# Changing a minibinder against an HPt domain-containing protein

The target is an HPt domain-containing protein from Eubacteriales.

Target sequence: MTTAECYALIGADYTEVLRRMGNEDRVRRFLLKFAEEPSYGLLCRSVEAGDAKEAFRAAHSIKGVCLNLGLTALYRSAGDLCEELRGGAFTDAVPGLLRRVGEDYQKTINGIRELAQA

Starting binder: MRLILSEEQRVIFEEKMRESERFRELFEEVLEKAIERLGVESVDDLEIYILVLYDDEEDAYVFFFTVMDEEGEQVFFIIKEKDNGEVELREA

Backbone model:
């Protein structure tokens, strides 16, 4: 699987990130490092702990990482959750939004794991 | 302006800002160019999404900046600081 194929599988914008980073090898190396990004774990723990302010910060961080790496699908789902949490409280919409983040996150991680095997 | 990055990345970014005059100069250039490219009056309304990664192939920290205005318009910058102290700025 190529880096471009991985971005397509994840639902992400390879052309733009390639332009920004300058070459495919750099895109590949930095995409692989996303598997080490801790903010999704923090998001999940913060929600379980009832800490809406930390959950907001974690979602905001995920949004920013995805923005810089061109992970468009996860950027959108993390962004939607981030906006819901901006007020500092959990709402009835949060469980569904968190589920969408989790689905996009898992899809991203699965693609990265497959890329690392290639 | 608001800097959006994880706590771990913030520690690294703040250390570079404290330790390196050249890095500070380049970050000021990022702000100046972002204001010009986005057509805004100041940094006050900007969100700056920062991602810091270490590149083992180049022995350098790579700082990605996506600067976003209130309307969602974006500009993108990279500062690369090699272990040997060389620092360069790239606008994408």
């Amino acid at each position: 699987m190529t880096t471009a194929e991985c971005y397509a599988l994840i639902g992400a914008d390879y052309t733009e990130v390639l332009r920004r980073m300058g070459n495919e090898d750099r895109v590949r190396r930095f995409l692989l490092k996303f598997a080490e990004e801790p903010s999704y774990g923090l998001l999940c723990r913060s929600v379980e702990a009832g800490d809406a302010k930390e959950a907001f910060r974690a979602a905001h961080s995920i949004k920013g990482v995805c923005l810089n790496l061109g992970l468009t699908a996860l950027y959108r789902s993390a962004g939607d959750l981030c906006e819901e949490l901006r007020g500092g409280a959990f709402t009835d919409a949060v469980p569904g939004l968190l589920r969408r983040v989790g689905e996009d996150y898992q899809k991203t991680i699965n693609g990265i794991r497959e890329l690392a095997q290639a | 302006m608001r800097l959006i990055l994880s706590e771990e990345q913030r520690v690294i970014f703040e250390e570079k800002m404290r330790e390196s005059e050249r890095f500070r100069e380049l970050f000021e250039e990022v702000l100046e160019k972002a204001i010009e490219r986005l057509g805004v009056e100041s940094v006050d309304d900007l969100e700056i999404y920062i991602l810091v990664l270490y590149d083992d192939e180049e022995d350098a920290y790579v700082f990605f900046f996506t600067v976003m205005d209130e309307e969602g318009e974006q500009v993108f910058f990279i500062i690369k600081e090699k272990d040997n102290g060389e620092v360069e700025l790239r606008e994408a």

All structures and binding effects here are model predictions, not experimental findings.

## 1. L53E and R90Y

The binder's Leu53 rests against the target's Phe30 and Lys33, and its Arg90 hydrogen-bonds to the target backbone at Arg19 and Arg20. What happens to binding with L53E and R90Y?

Result: It probably deteriorates sharply, so the starting design remains the baseline, the best so far. Glu53 forms salt bridges with Arg26 and Arg29, while Tyr90 finds no steady partner. Placing a charge against Phe30 may cost more than the bridges return.

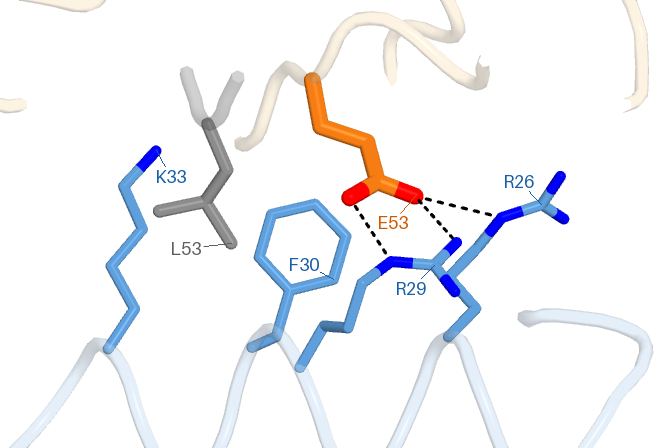
L53E with target Arg26, Arg29, Phe30 and Lys33; close-ups show the old side chain gray, the new one orange and target residues blue. In every panel, a dashed line is a polar contact in that particular model; the text goes by what most predictions agree on, which may be fewer bonds.

## 2. D55E and F64Q

The binder's Asp55 pairs with target Arg29 and touches Phe30; its Phe64 contacts target Met21, Phe30 and Asn68. Do D55E and F64Q compromise binding?

Result: Yes, severely, the model predicts. Glu55 switches to Arg26, and Gln64 hydrogen-bonds to Asn68. Both leave Phe30, suggesting that polar contacts replace nonpolar packing poorly here.

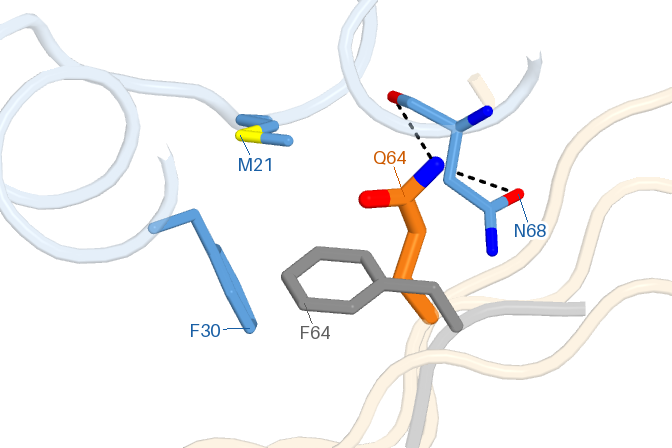
F64Q with target Met21, Phe30 and Asn68.

## 3. F64R and R90Q

F64R replaces the ring beside target Met21 and Phe30, and R90Q shortens the side chain reaching the target backbone at Arg19 and Arg20. Does this mutant at least equal the baseline?

Result: No, it is predicted to fall far short. The model cannot place the binder confidently, so contacts offer no explanation. A positive charge may suit a nonpolar patch ringed by arginines badly.

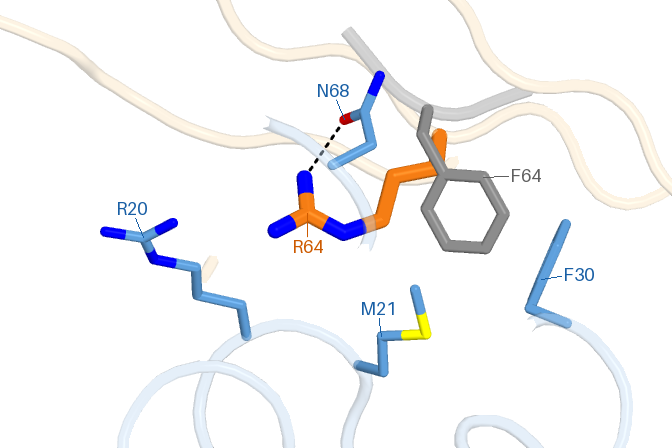
F64R with target Arg20, Met21, Phe30 and Asn68.

## 4. K80F and E91V

The binder's Lys80 lies near the target's similarly charged Arg26, while its Glu91 has no steady target contact. Do K80F and E91V make binding tighter or looser?

Result: Tighter, by prediction, and this mutant becomes the baseline. Phe80 lies against Arg26, plausibly replacing repulsion with favorable packing. Val91 still has no steady partner, but the backbone of binder Ala92 gains a hydrogen bond to target Arg19. Either change could contribute.

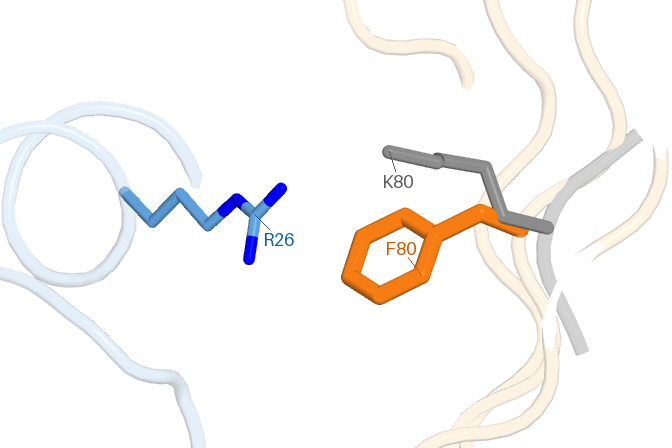
K80F with target Arg26.

## 5. R2F and L51I

The binder's Arg2 sits near target Arg86, and its Leu51 nestles against target Val65, Asn68 and Leu69. Where do R2F and L51I land relative to the baseline?

Result: Far below it in predicted binding. Phe2 makes no steady contact. Ile51 keeps leucine's partners and adds Phe30, but the binder's Leu53 and Tyr54 lose target Lys33. Isoleucine's different branching may shift their strand, though R2F could also matter.

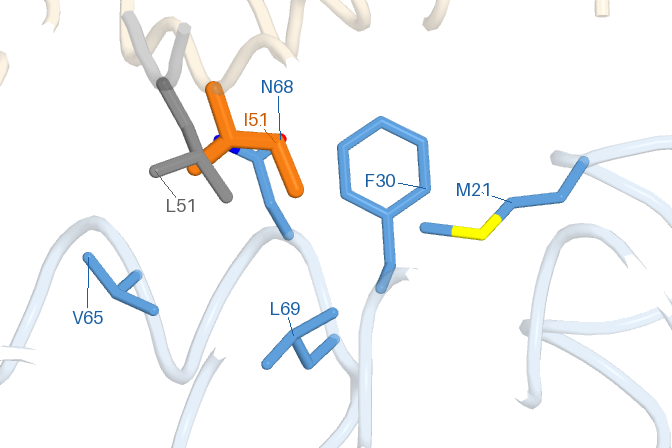
L51I with target Met21, Phe30, Val65, Asn68 and Leu69.

## 6. D56M and E58Q

In a binder loop, Asp56 forms a salt bridge with target Lys33, and Glu58 with target Arg26 and Arg29. Is there a binding penalty from D56M and E58Q?

Result: Yes, a large one is predicted. Met56 only grazes Lys33, and Gln58 has no steady contact. The neutralized loop probably complements this positive surface poorly.

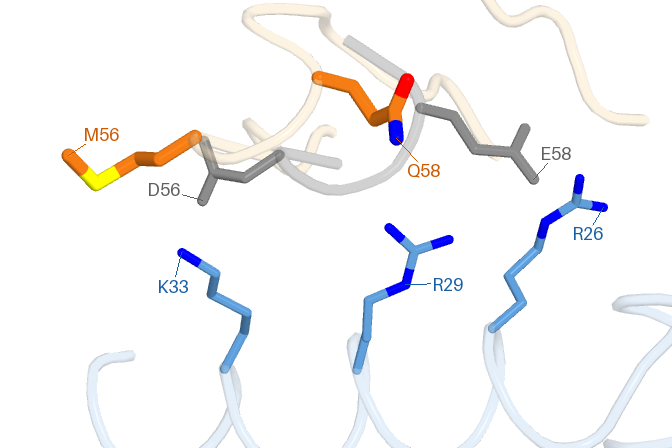
D56M and E58Q with target Arg26, Arg29 and Lys33.

## 7. I4N and F64L

On the binder's first strand, Ile4 touches target His60; on its third, Phe64 contacts target Met21, Phe30 and Asn68. What do I4N and F64L do to binding?

Result: It probably improves, and both changes join the baseline. Asn4 adds a hydrogen bond to His60, while Leu64 stays against Phe30 and Asn68. Binder Gln74 gains a hydrogen bond to target Arg20, although Glu58 loses its salt bridges. The new bonds, a smaller nonpolar side chain, or both may help.

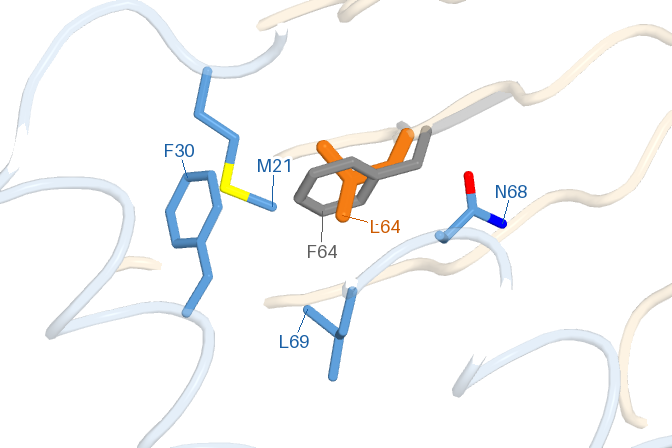
F64L with target Met21, Phe30, Asn68 and Leu69.

## 8. Y49F and F76K

The binder's Tyr49 hydrogen-bonds to target Lys63 and lies over Gly64 and Leu67; its Phe76 leans on target Arg20. Do Y49F and F76K compromise binding?

Result: Yes, heavily, in the prediction. Phe49 still packs but lacks the hydroxyl to bond with Lys63. Lys76 reaches Glu16 and the backbone of Leu67, yet brings positive charge beside Arg20. Both the lost bond and the repulsion could hurt.

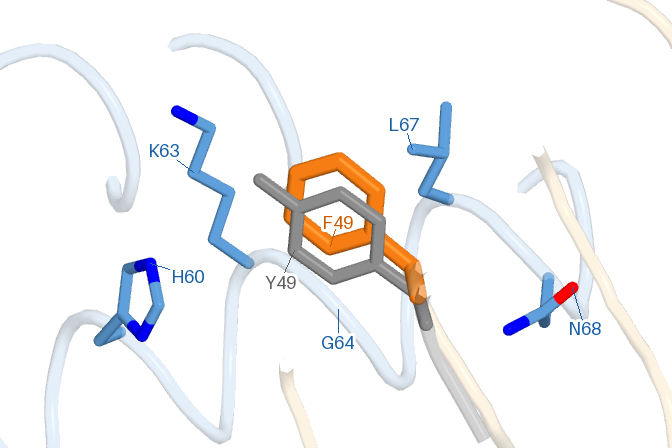
Y49F with target His60, Lys63, Gly64, Leu67 and Asn68.

## 9. S6N and F76K

S6N enlarges a binder loop residue that brushes target Ser61, and F76K replaces the ring on target Arg20. Does this mutant hold the baseline's standard?

Result: No, its predicted binding is much weaker. Asn6 only skims Glu37 and Ser61. Lys76 again sits near Arg20, and binder Gln74 loses its bond to that arginine, making charge repulsion a plausible cause.

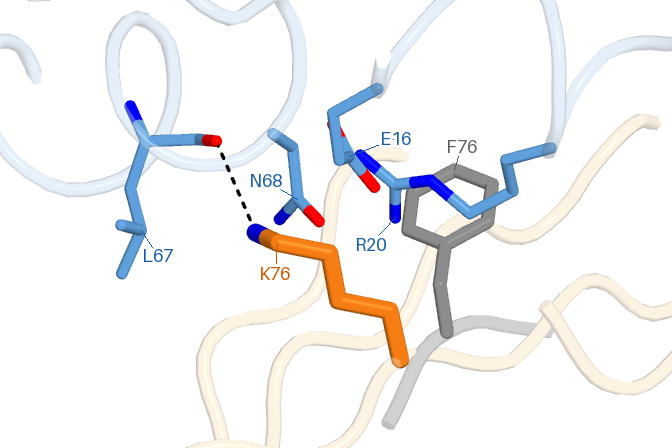
F76K with target Glu16, Arg20, Leu67 and Asn68.

## 10. T66S and F76K

The binder's Thr66 touches target Leu67 and hydrogen-bonds to Asn68 through both backbone and side chain, while its Phe76 covers target Arg20. With T66S and F76K, is binding tighter or looser?

Result: Looser, the model predicts. Ser66 preserves threonine's contacts, so suspicion falls on Lys76 beside Arg20, though the missing methyl group may count too.

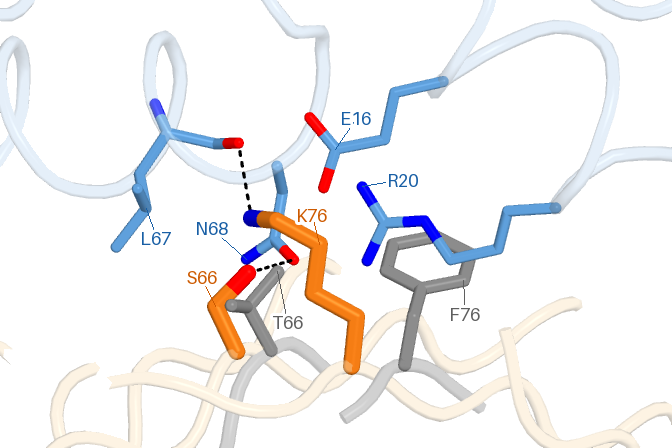
T66S and F76K with target Glu16, Arg20, Leu67 and Asn68.

## 11. M68H and I78V

The binder's Met68 lightly touches target Leu67 and Tyr75, and its Ile78 grazes target Arg20 and Met21. Where does the mutant with M68H and I78V land?

Result: Far below the baseline, as modelled. His68 keeps the same faint contacts, Val78 brushes only Arg20, and the binder's Leu53 and Gln74 lose their holds on target Lys33 and Arg20, respectively. These modest shifts do not readily explain so large a drop.

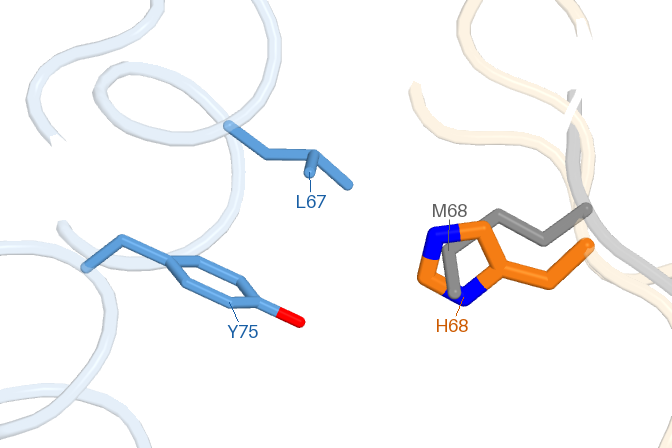
M68H with target Leu67 and Tyr75.

## 12. L64S and F76M

The binder's Leu64 sits against target Phe30 and Asn68, and its Phe76 against target Arg20. Do L64S and F76M carry a binding penalty?

Result: Yes, a heavy one is expected. Met76 still contacts Arg20. Ser64 hydrogen-bonds to Asn68 but leaves Phe30, as glutamine did, so lost nonpolar packing is a likely contributor.

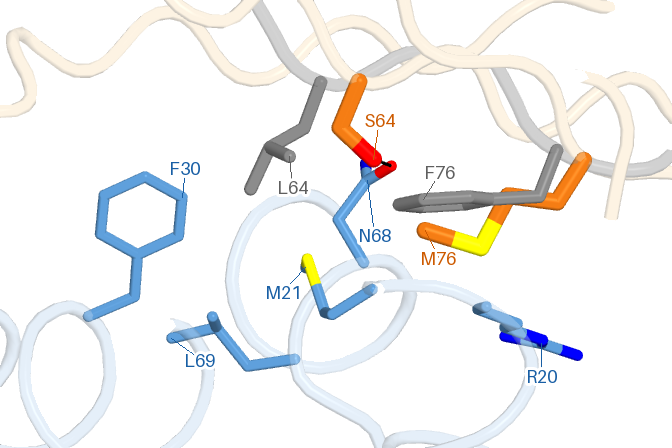
L64S and F76M with target Arg20, Met21, Phe30, Asn68 and Leu69.

## 13. L64Y and F76Y

L64Y puts tyrosine where leucine meets target Phe30 and Asn68, and F76Y adds a hydroxyl to the ring on target Arg20. What happens to binding?

Result: It probably deteriorates greatly. Both tyrosines hydrogen-bond to Arg20, but Tyr64 loses Phe30, and the binder's Tyr49 and Tyr54 lose their backbone bonds to the target. Satisfying the hydroxyls may pull the binder out of position.

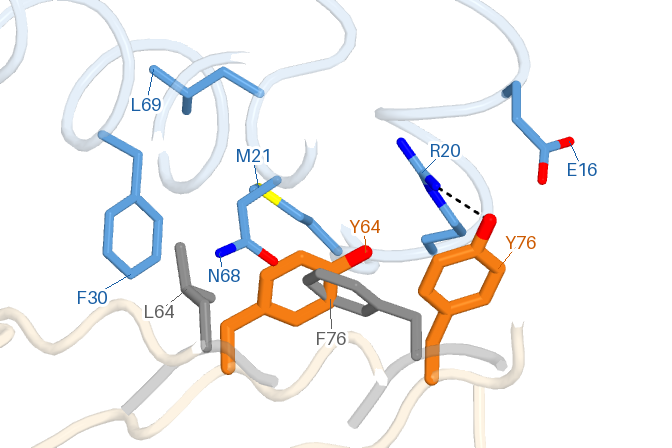
L64Y and F76Y with target Glu16, Arg20, Met21, Phe30, Asn68 and Leu69.

## 14. L64F and F65W

L64F restores the original ring beside target Phe30 and Asn68, and F65W enlarges a binder residue that only brushes target Asn68. Does the pair compromise binding?

Result: Yes, according to the model. Phe64 regains Met21 and binder Glu58 recovers its salt bridges, but Gln74 loses target Arg20. Trp65 remains marginal to the interface. Leucine may fit better at 64, or tryptophan may crowd the binder itself.

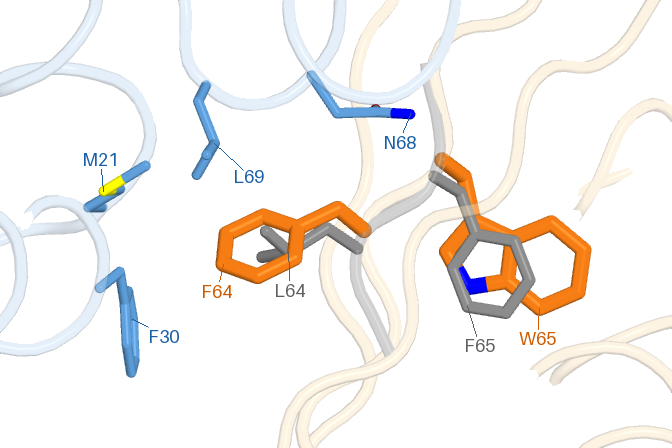
L64F and F65W with target Met21, Phe30, Asn68 and Leu69.

## 15. T66A and F76K

T66A removes the hydroxyl that bonds to target Asn68, and F76K replaces the ring on target Arg20. Is this mutant at least as good as the baseline?

Result: No, it is predicted to fall short. Ala66 retains Leu67 and the backbone bond to Asn68, while Lys76 forms a salt bridge with Glu16 but stays near Arg20. The outcome resembles the serine mutant's, hinting that Lys76 matters more than the hydroxyl.

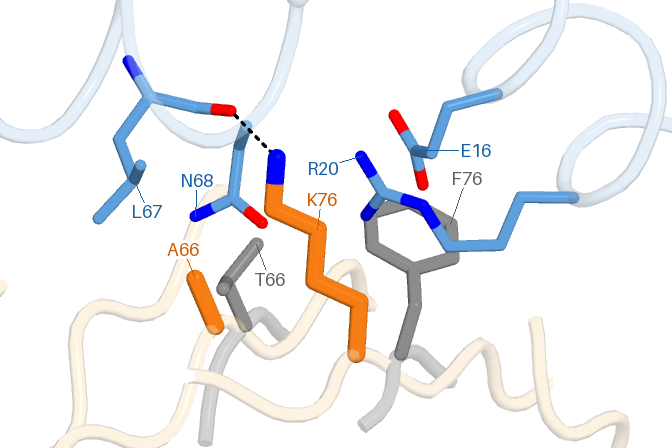
T66A and F76K with target Glu16, Arg20, Leu67 and Asn68.

## 16. F80Y and R90Y

The binder's Phe80 rests on target Arg26. Its Arg90 bonds to the target backbone at Arg19 and Arg20 and touches Met21, but also lies near Arg26. Do F80Y and R90Y tighten or loosen binding?

Result: Neither; predicted binding is about equal, and the baseline stays. Tyr80 adds a hydrogen bond to Arg26, which Tyr90 merely grazes. That bond and the relieved repulsion may offset the lost backbone bonds.

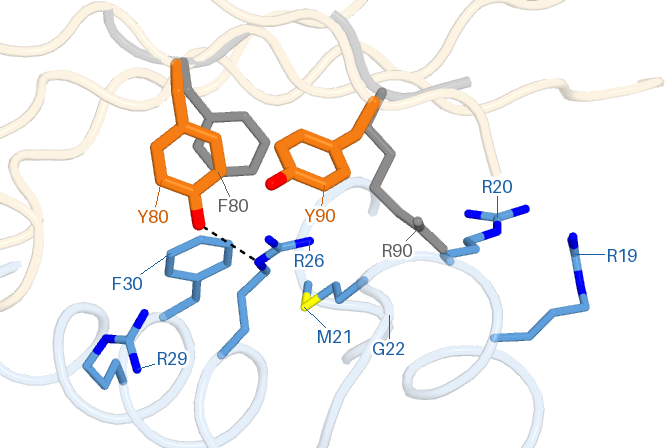
F80Y and R90Y with target Arg19, Arg20, Met21, Gly22, Arg26, Arg29 and Phe30.

## 17. Y49D and F65Y

The binder's Tyr49 spans target Lys63, Gly64 and Leu67, while its Phe65 has only slight contact with target Asn68. Where do Y49D and F65Y leave binding?

Result: Far below the baseline, by prediction. No reliable binding arrangement emerges, so contacts cannot explain the loss. A short, charged aspartate probably cannot cover the surface that tyrosine does.

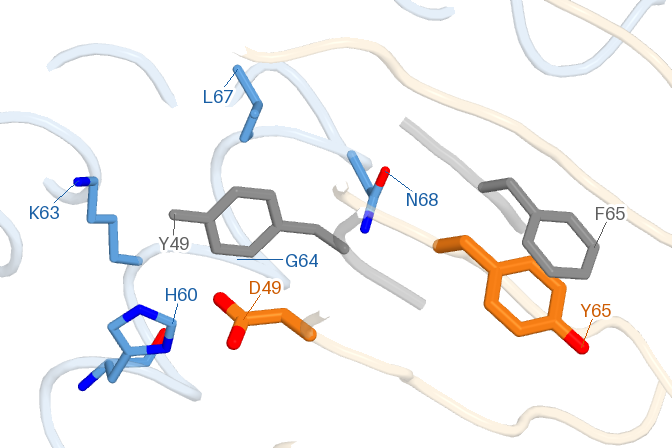
Y49D and F65Y with target His60, Lys63, Gly64, Leu67 and Asn68.

## 18. Y49H and F76K

Y49H shrinks the ring whose hydroxyl bonds to target Lys63, and F76K replaces the ring on target Arg20. Is there a binding penalty?

Result: Yes, one is predicted. His49 keeps Gly64, Leu67 and the backbone bond to Asn68 but loses Lys63. Lys76 again approaches Arg20, and binder Leu64 loses target Phe30. Either change could be responsible.

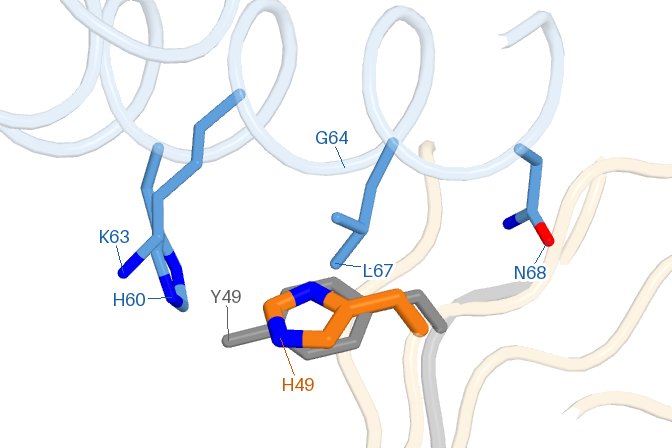
Y49H with target His60, Lys63, Gly64, Leu67 and Asn68.

## What the predictions favor

The best design is mutant 7, carrying I4N, F64L, K80F and E91V. It is predicted to bind far better than the starting binder, with a confidently modelled interface.

Final binder: MRLNLSEEQRVIFEEKMRESERFRELFEEVLEKAIERLGVESVDDLEIYILVLYDDEEDAYVFLFTVMDEEGEQVFFIIFEKDNGEVELRVA

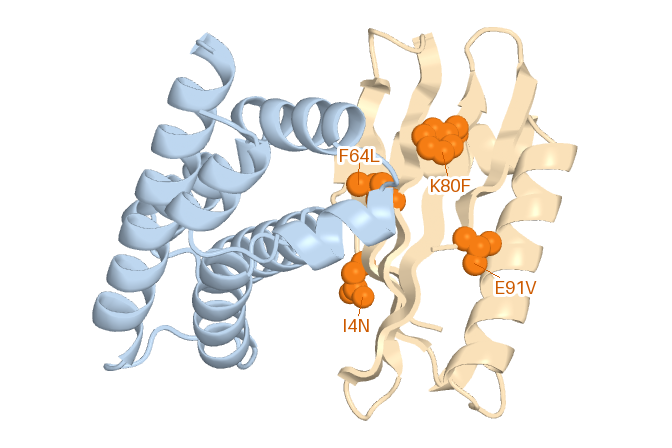
The final complex, with the target pale blue, the binder pale orange and side chains that differ from the start as orange spheres.

At the center, the predictions favor nonpolar binder side chains: Leu51 against target Val65, Asn68 and Leu69, and Leu53, Val62 and Leu64 around target Phe30. Beside them, binder Tyr49 covers target Gly64 and Leu67 and bonds to Lys63, Thr66 bonds to target Asn68, and Asn4 to target His60.

Along the target's positive edge, they favor acidic binder residues at 55 to 57, facing Arg29 and Lys33, and aromatic rings against arginines: Phe76 on target Arg20, and phenylalanine or tyrosine at 80 on target Arg26.

They disfavor mutants with polar or charged side chains at binder positions 53 and 64, lysine at 76, a neutralized acidic loop or a replacement for Tyr49. Because every change came with a partner, these single-position preferences remain inferences. Above all, avoid trading nonpolar contact with target Phe30 for an extra hydrogen bond.